Edits to a minibinder against a DUF5673 domain-containing protein from Eubacteriales

Target sequence: MNPRIKRIFNGIIAILTVGMILKVSYELKWIDIFLGILKIETKDKSVQKISFKTLSFVSKADHEIDFLIEMKSMGWHFLKHYGRGMIFEKEGYEILISKRTYFNKYAFYEVTTKEIFDVI

Starting binder, 85 residues: LLLFFYFYALAEIMVLREKIEQKRLVIRFYRDKVRELERRGSPGSRRRVRRIRRIIRRYERELRKHERELEFYIRRARILAIILQ

The predicted pose of the binder on its target:
Amino acid sequence: MNPRIKRIFNGIIAILTVGMILKVSYELKWIDIFLGILKIETKDKSVQKISFKTLSFVSKADHEIDFLIEMKSMGWHFLKHYGRGMIFEKEGYEILISKRTYFNKYAFYEVTTKEIFDVI
Amino acid sequence: LLLFFYFYALAEIMVLREKIEQKRLVIRFYRDKVRELERRGSPGSRRRVRRIRRIIRRYERELRKHERELEFYIRRARILAIILQ
């Protein structure tokens, strides 16, 4: 087998693998979650906001109370758990925040309701 | 090459399951809001219910699309697993 052909074939497989990893990372927001985990571990934080455009946070899985405190500081009051999600209220507006747990150690919180509606 | 396609199918299954679960949660949330508004019967609630029902229909269409894609990749992964041992 020609060494150049073998090198090109290996390069194509590497590019496809990187592309797959990037696609999955983008769709599951793994980059933002990893950076948040890094900040928690290096800065000894309990909750870290990981997006400026959306309401997204990472915390240690057993530090949900600290996430609730952070949300309250922004004016969002916790109402109840809702499946794997959480319902918060601010000035009559309700939002649904989803929770995902990674490695049984870290929780990722993300707003899932982009449409604002009046409960009243 | 076949091994790559197998792992790609597994990756798509993982992504699609997360998308499906999230959409099911949002649809349930909006359905509960519709039931609450219909129970209250407050002024303007019919307009709000119609708006929310349009959102639910859009999410249901997207959910069905994701479910079809998931079935496709599950089937592909099973076939490739047989071929690869």

The site spans a helical stretch of the target around Met20, Lys23 and Leu28, a sheet carrying Tyr82, Ile87 and Leu96, and a loop and helix around Thr112 and Glu115. Binder helix 1 reaches all three regions, while helix 2 meets the target's C-terminal end.

All structures and binding outcomes here are predicted, and none is measured. Each variant is compared with its parent, the best design so far, and its edits are discarded unless stated otherwise. Residues belong to the binder unless assigned to the target.

With lysine 19 to histidine, the modelled complex seems just as tightly bound. On helix 1, a salt bridge to target Glu27 becomes a hydrogen bond, suggesting that either polar pairing suffices.

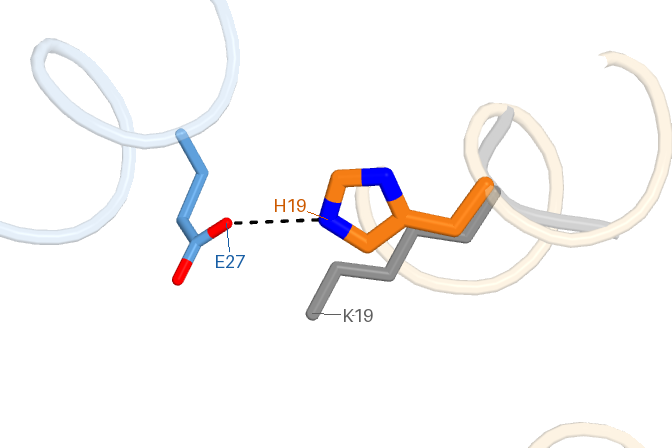
Lysine 19 to histidine beside target Glu27, with the old side chain gray, the new one orange and the target's residues blue. Only one of the repeated predictions is pictured each time, with dashes for its possible hydrogen bonds; only those that persist from model to model count as bonds in the text.

In predicted binding, changing glutamate 12 to aspartate, glutamate 21 to leucine, tyrosine 30 to glutamine and tyrosine 59 to glycine is neither a gain nor a loss. Asp12 keeps the salt bridge to target Lys23. Those to target Arg84 and Glu115 disappear, as does Tyr30's packing, but new packing against target Ile116 and Val119 may compensate.

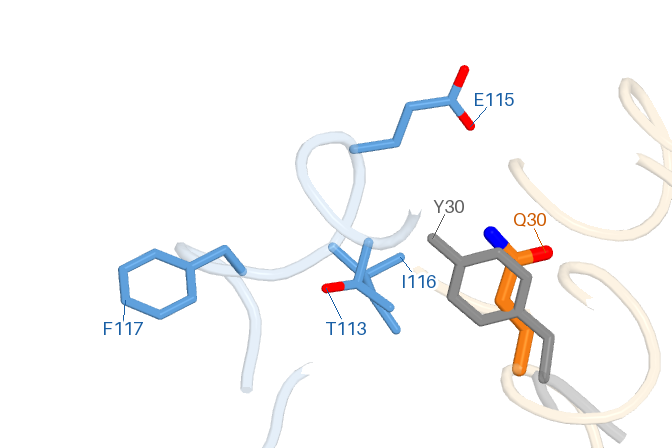
Tyrosine 30 to glutamine, with target Thr113, Glu115, Ile116 and Phe117.

Computed binding strength for the variant with tyrosine 8 to glutamine, arginine 40 to tyrosine and arginine 58 to lysine seems level with the parent. Gln8 still lies against target Met20. The arginines' links to the target's Val119 backbone and Glu115 vanish at no evident net cost.

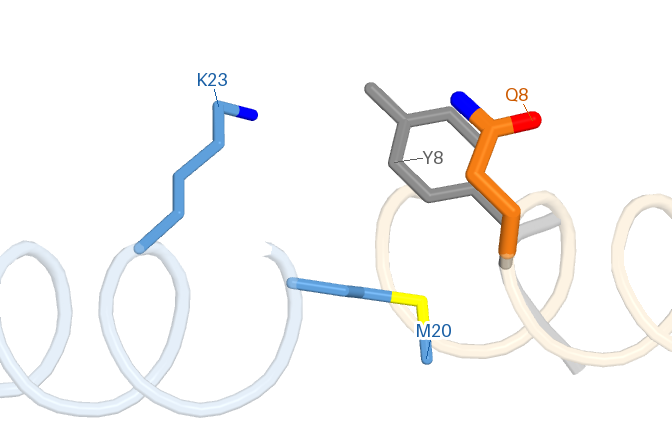
Tyrosine 8 to glutamine, with target Met20 and Lys23.

Incorporating methionine 14 to phenylalanine, phenylalanine 29 to glutamine and arginine 40 to isoleucine is expected to reduce affinity. The binder can no longer be placed reliably. In the parent, Phe29 nestles among target Tyr82, Ile87 and Leu96, a hydrophobic patch that probably suits a polar amide poorly, although the other edits may contribute.

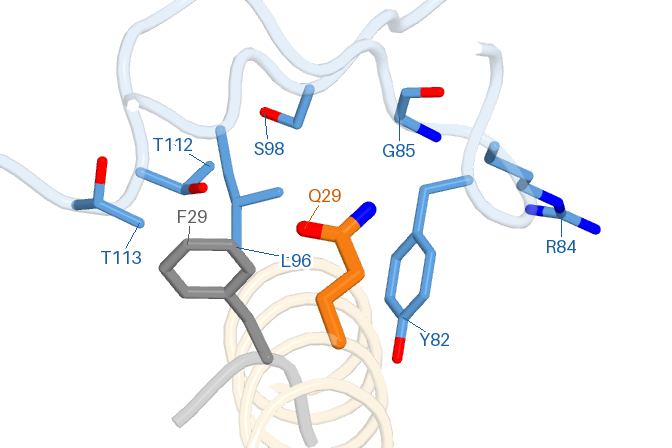
Phenylalanine 29 to glutamine, with target residues including Tyr82, Leu96 and Thr113.

As a result of arginine 51 to valine, predicted affinity is gained, and this variant becomes the parent. The arginine on helix 2 only grazes target Phe117, whereas valine packs against target Tyr93. Phe29 also gains contact with target Glu94 and Ile95, though Met14 and Glu18 lose contacts. A compact nonpolar side chain plausibly seats the binder better against the sheet.

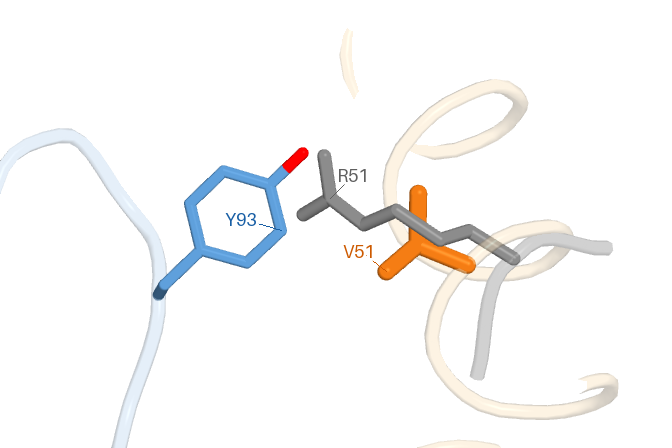
Arginine 51 to valine beside target Tyr93, with the old binder laid onto the new pose.

In this binder, changing arginine 28 to valine, phenylalanine 29 to methionine, lysine 33 to asparagine and arginine 47 to glutamate sharply reduces predicted binding. No dependable bound arrangement emerges. The edits remove the Phe29 ring, Lys33's salt bridge to target Glu94 and Arg47's hydrogen bond to target Tyr93, so the damage may be cumulative.

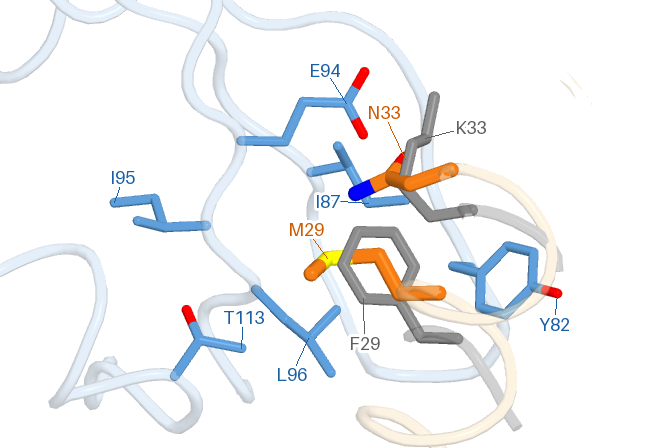
Phenylalanine 29 to methionine and lysine 33 to asparagine, with target residues including Tyr82, Ile87, Glu94 and Leu96.

With phenylalanine 7 to isoleucine and glutamine 22 to threonine, the modelled complex seems more loosely bound. Ile7 meets target Met20 more closely, but the shorter Thr22 loses the hydrogen bond to target Glu110. That loss alone need not explain the decline.

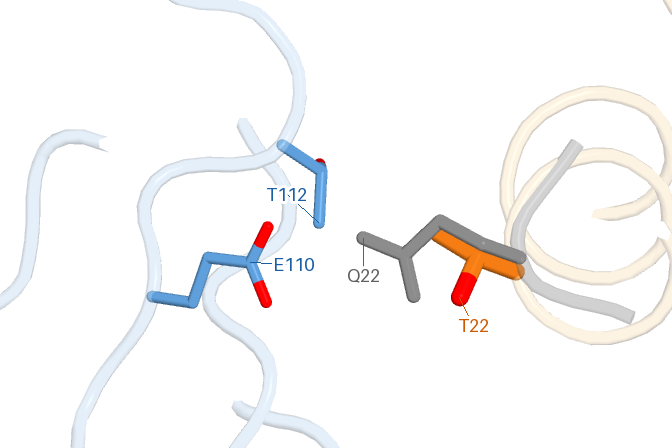
Glutamine 22 to threonine, with target Glu110 and Thr112.

For predicted binding, changing phenylalanine 4 to tyrosine, valine 26 to alanine, arginine 28 to leucine and arginine 58 to alanine is a step backward. Tyr4 adds a hydrogen bond to the target's Leu16 backbone. The small alanines, however, give up packing on target Thr112 and the salt bridge to target Glu115, and Tyr30 loses its bond to the target's Glu94 backbone. Together these losses may outweigh the addition.

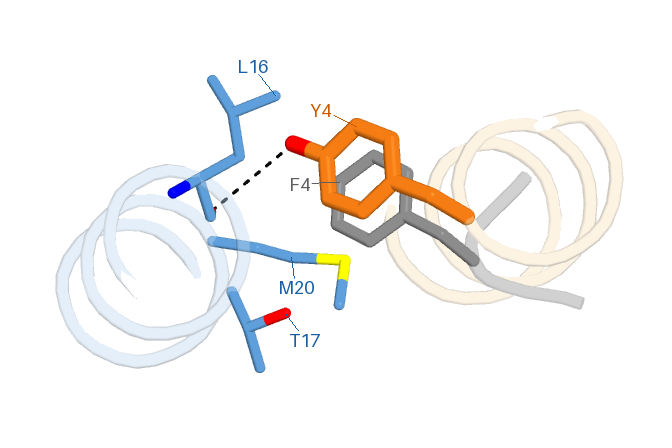
Phenylalanine 4 to tyrosine, with target Leu16, Thr17 and Met20.

Computed binding strength for the leucine 25 to phenylalanine variant seems level with the parent. Leucine touches target Leu96, while the larger ring also covers target Tyr82, Arg84 and Gly85. Glu21 gains a salt bridge to target Arg84 as Gln22 releases target Glu110. The contacts do not explain why broader packing brings no benefit.

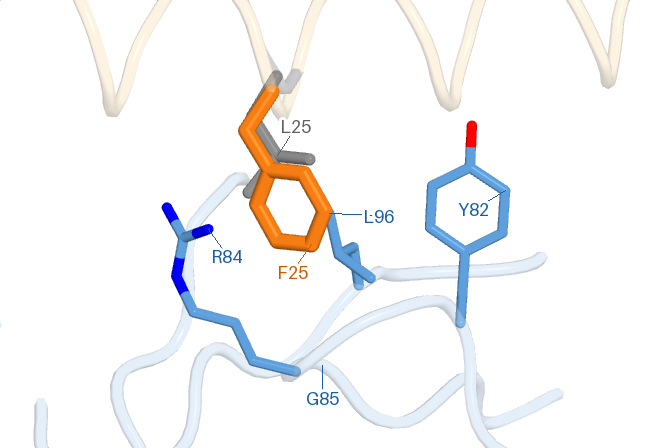
Leucine 25 to phenylalanine, with target Tyr82, Arg84, Gly85 and Leu96.

Incorporating arginine 47 to glutamate is not expected to alter affinity. Hydrogen bonds from Arg47 to target Tyr93 and from Asp32 to target Tyr82 are lost and appear dispensable. This edit alone therefore cannot account for the sharp drop in the earlier variant containing it.

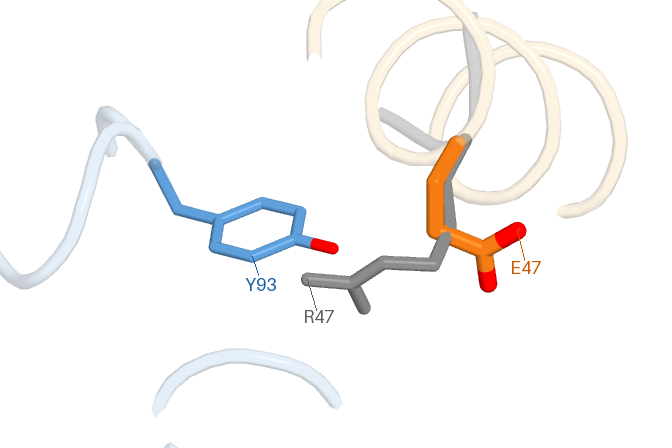
Arginine 47 to glutamate, with target Tyr93.

As a result of leucine 1 to tyrosine, glutamate 18 to aspartate and phenylalanine 29 to methionine, some predicted affinity is lost. Tyr1 rests on target Ile13, and Asp18 pairs with target Lys29 and Arg100 but no longer packs against target Leu28. Met29 retains most of the ring's neighbours, though a flexible chain may fill the space less well.

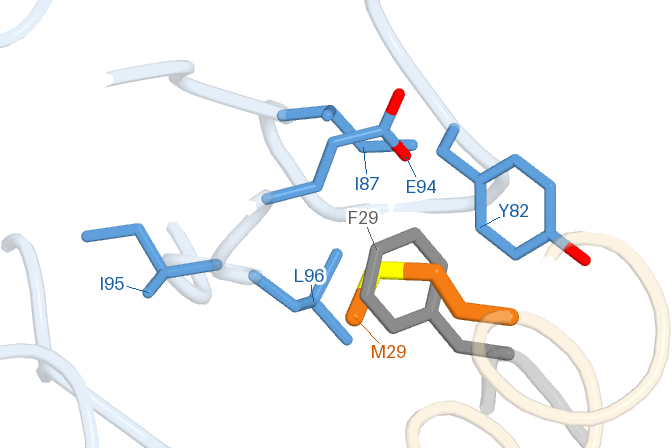
Phenylalanine 29 to methionine, with target Tyr82, Ile87, Glu94, Ile95 and Leu96.

In this binder, changing leucine 1 to methionine, phenylalanine 7 to tyrosine, valine 26 to asparagine and phenylalanine 29 to leucine reduces predicted binding. Asn26 forms hydrogen bonds with target Thr112, but Leu29 misses target Ile87, Glu94 and Ile95. The binder shifts and Tyr30 loses its bonds to target Glu94 and Thr113, consistent with a poorer anchor on the sheet.

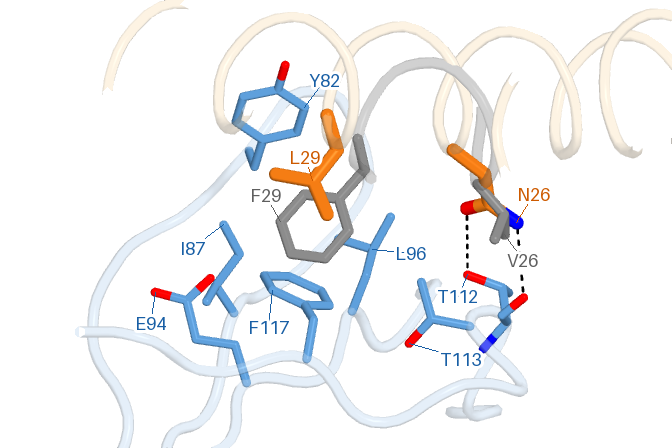
Phenylalanine 29 to leucine and valine 26 to asparagine, with target residues including Tyr82, Ile87, Leu96 and Thr112.

With valine 15 to isoleucine, glutamate 18 to tyrosine and isoleucine 52 to tyrosine, the modelled complex seems more tightly bound, and all three edits are kept. Ile15 leaves target Leu28 and reaches target Lys23 and Val24. Tyr18 gives up a salt bridge to target Arg100 and lies on target Leu28 and Lys29. Where Ile52 has no stable contact, Tyr52 packs against target Tyr93 and Ile116 and hydrogen bonds to the target's Glu94 backbone. Larger side chains on both helices may share the credit.

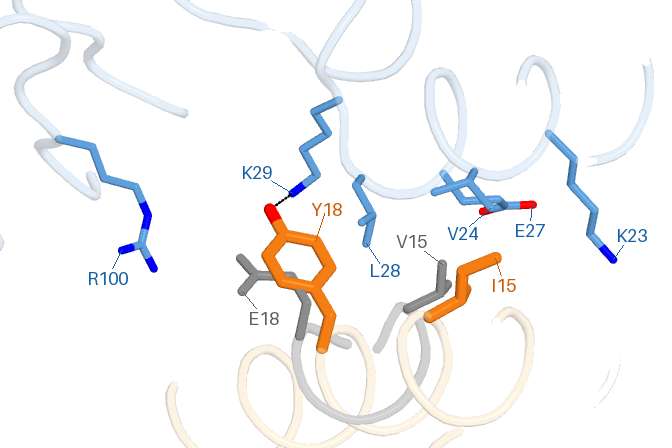
Valine 15 to isoleucine and glutamate 18 to tyrosine, with target Lys23, Val24, Glu27, Leu28, Lys29 and Arg100.

In predicted binding, changing leucine 25 to isoleucine and arginine 48 to phenylalanine is an improvement, and both edits carry forward. Ile25 only brushes target Leu96, where leucine packed. Phe48 stays against target Gly92 and Tyr93 without arginine's backbone hydrogen bond. A ring may suit that surface, but the contacts offer no clear explanation.

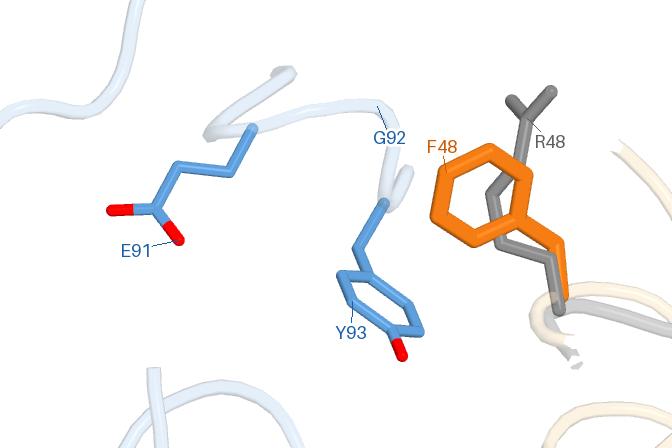
Arginine 48 to phenylalanine, with target Glu91, Gly92 and Tyr93.

Computed binding strength with lysine 19 to histidine, isoleucine 25 to phenylalanine and tyrosine 59 to histidine seems level with the parent. His19 hydrogen bonds to target Glu27 and Phe25 spreads across the sheet. His59 loses tyrosine's bond to the target's Thr112 backbone, possibly cancelling a benefit.

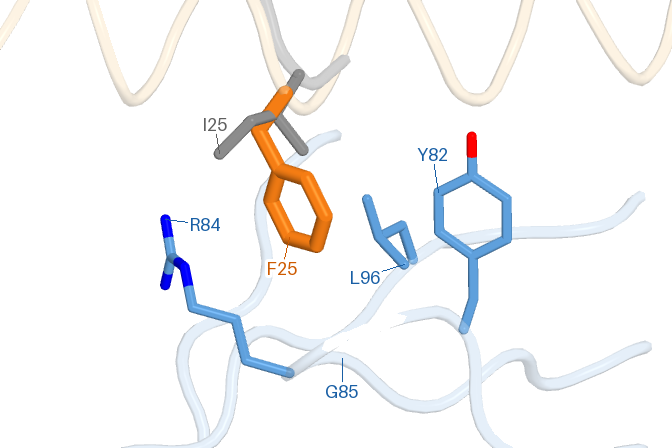
Isoleucine 25 to phenylalanine, with target Tyr82, Arg84, Gly85 and Leu96.

Incorporating glutamate 21 to aspartate is predicted to leave affinity unchanged. The charge is conserved, and neither side chain holds a lasting contact with the target here.

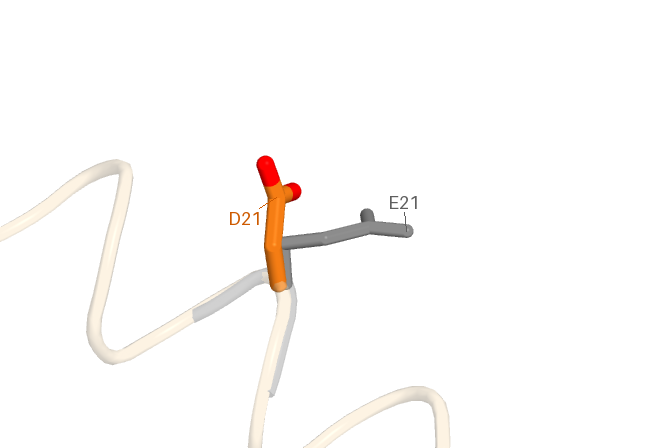
Glutamate 21 to aspartate, with no target residue near enough to draw.

As a result of glutamine 22 to asparagine, predicted affinity is neither gained nor lost. Glutamine skims target Ser98 and the shorter amide skims target Lys29, so little seems at stake.

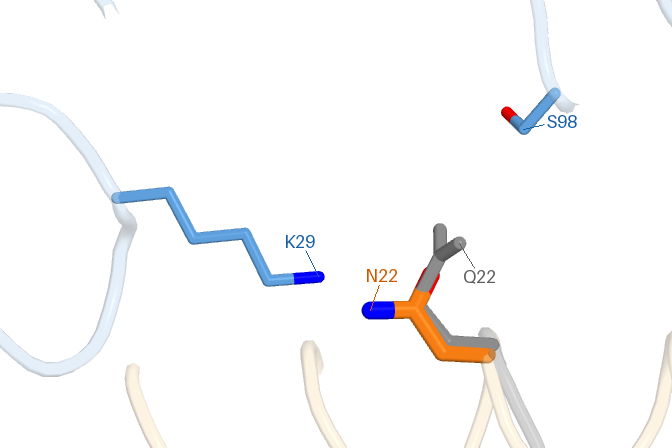
Glutamine 22 to asparagine, with target Lys29 and Ser98.

In this binder, changing valine 51 to asparagine and isoleucine 55 to lysine greatly reduces predicted binding. The binder's placement becomes uncertain. In the parent, Val51 and Ile55 both cover target Ile116, with Val51 also on target Tyr93. Burying an amide and a charge there is probably costly, even with target Glu115 nearby.

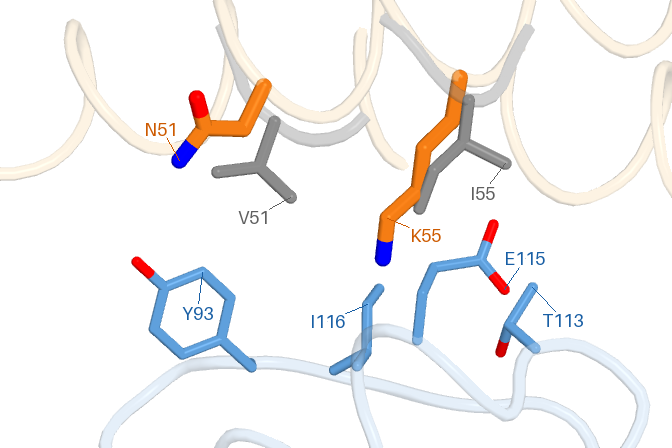
Valine 51 to asparagine and isoleucine 55 to lysine, laid onto the parent's pose, with target Tyr93, Thr113, Glu115 and Ile116.

With leucine 1 to serine, lysine 19 to histidine, isoleucine 25 to phenylalanine and arginine 40 to glutamate, the modelled complex seems more tightly bound, and the edits are kept. His19 bonds to target Glu27, Phe25 again covers the sheet, and Glu21 and Gln22 engage target Arg84 and Glu110, respectively. Positions 1 and 40 make little or no contact before or after. His19 and Phe25 brought no gain in earlier variants, so the cause is unresolved, though retaining Tyr59 alongside them may matter.

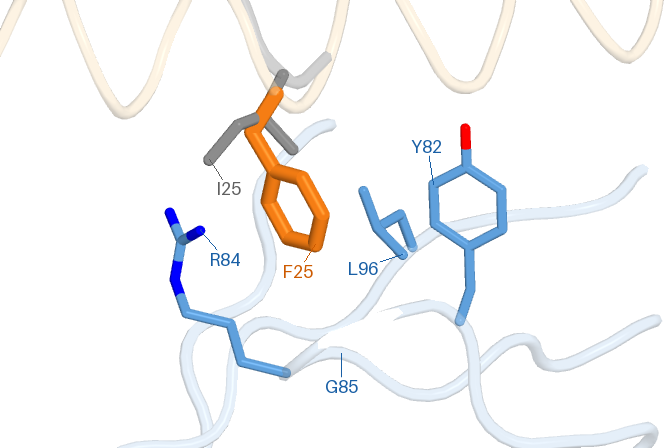
Isoleucine 25 to phenylalanine, with target Tyr82, Arg84, Gly85 and Leu96.

This last variant is the best overall, with a confidently modelled interface and far better predicted binding than the start.

Final binder: SLLFFYFYALAEIMILRYHIEQKRFVIRFYRDKVRELEREGSPGSRRFVRVYRRIIRRYERELRKHERELEFYIRRARILAIILQ

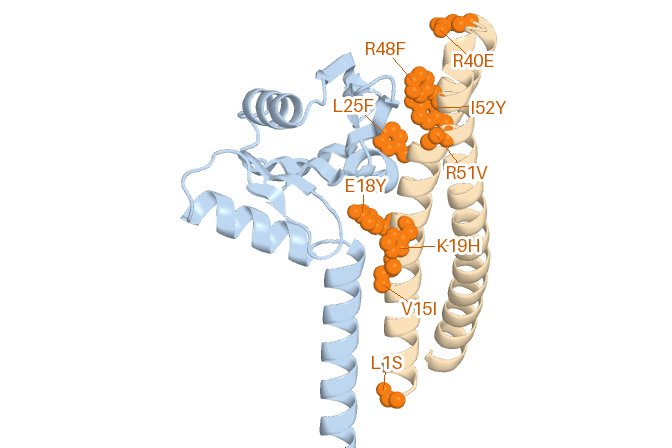
The final complex, with the target pale blue, the binder pale orange and side chains that differ from the start as orange spheres.

The predictions favor hydrophobic packing from both helices. On helix 1, they favor an aromatic ring at position 29 against target Tyr82, Ile87, Ile95 and Leu96, with phenylalanine accommodated at 25. Bulky side chains at 4, 8, 15 and 18 cover the target from Leu16 to Lys29. On helix 2, they favor branched nonpolar residues at 51 and 55 and rings at 48 and 52, around target Tyr93 and Ile116.

Polar contacts complete the interface: Tyr30, Lys33 and Tyr52 with target Glu94, Tyr59 with target Thr112, and Glu12 with target Lys23. Positions 19, 21 and 22 tolerate some similar polar residues, and an added hydrogen bond does not guarantee a predicted gain. The edits to avoid are polar or charged residues at 51 and 55 together, and replacement of Phe29, since every variant lacking that ring is predicted to bind less well, although each also carries other edits.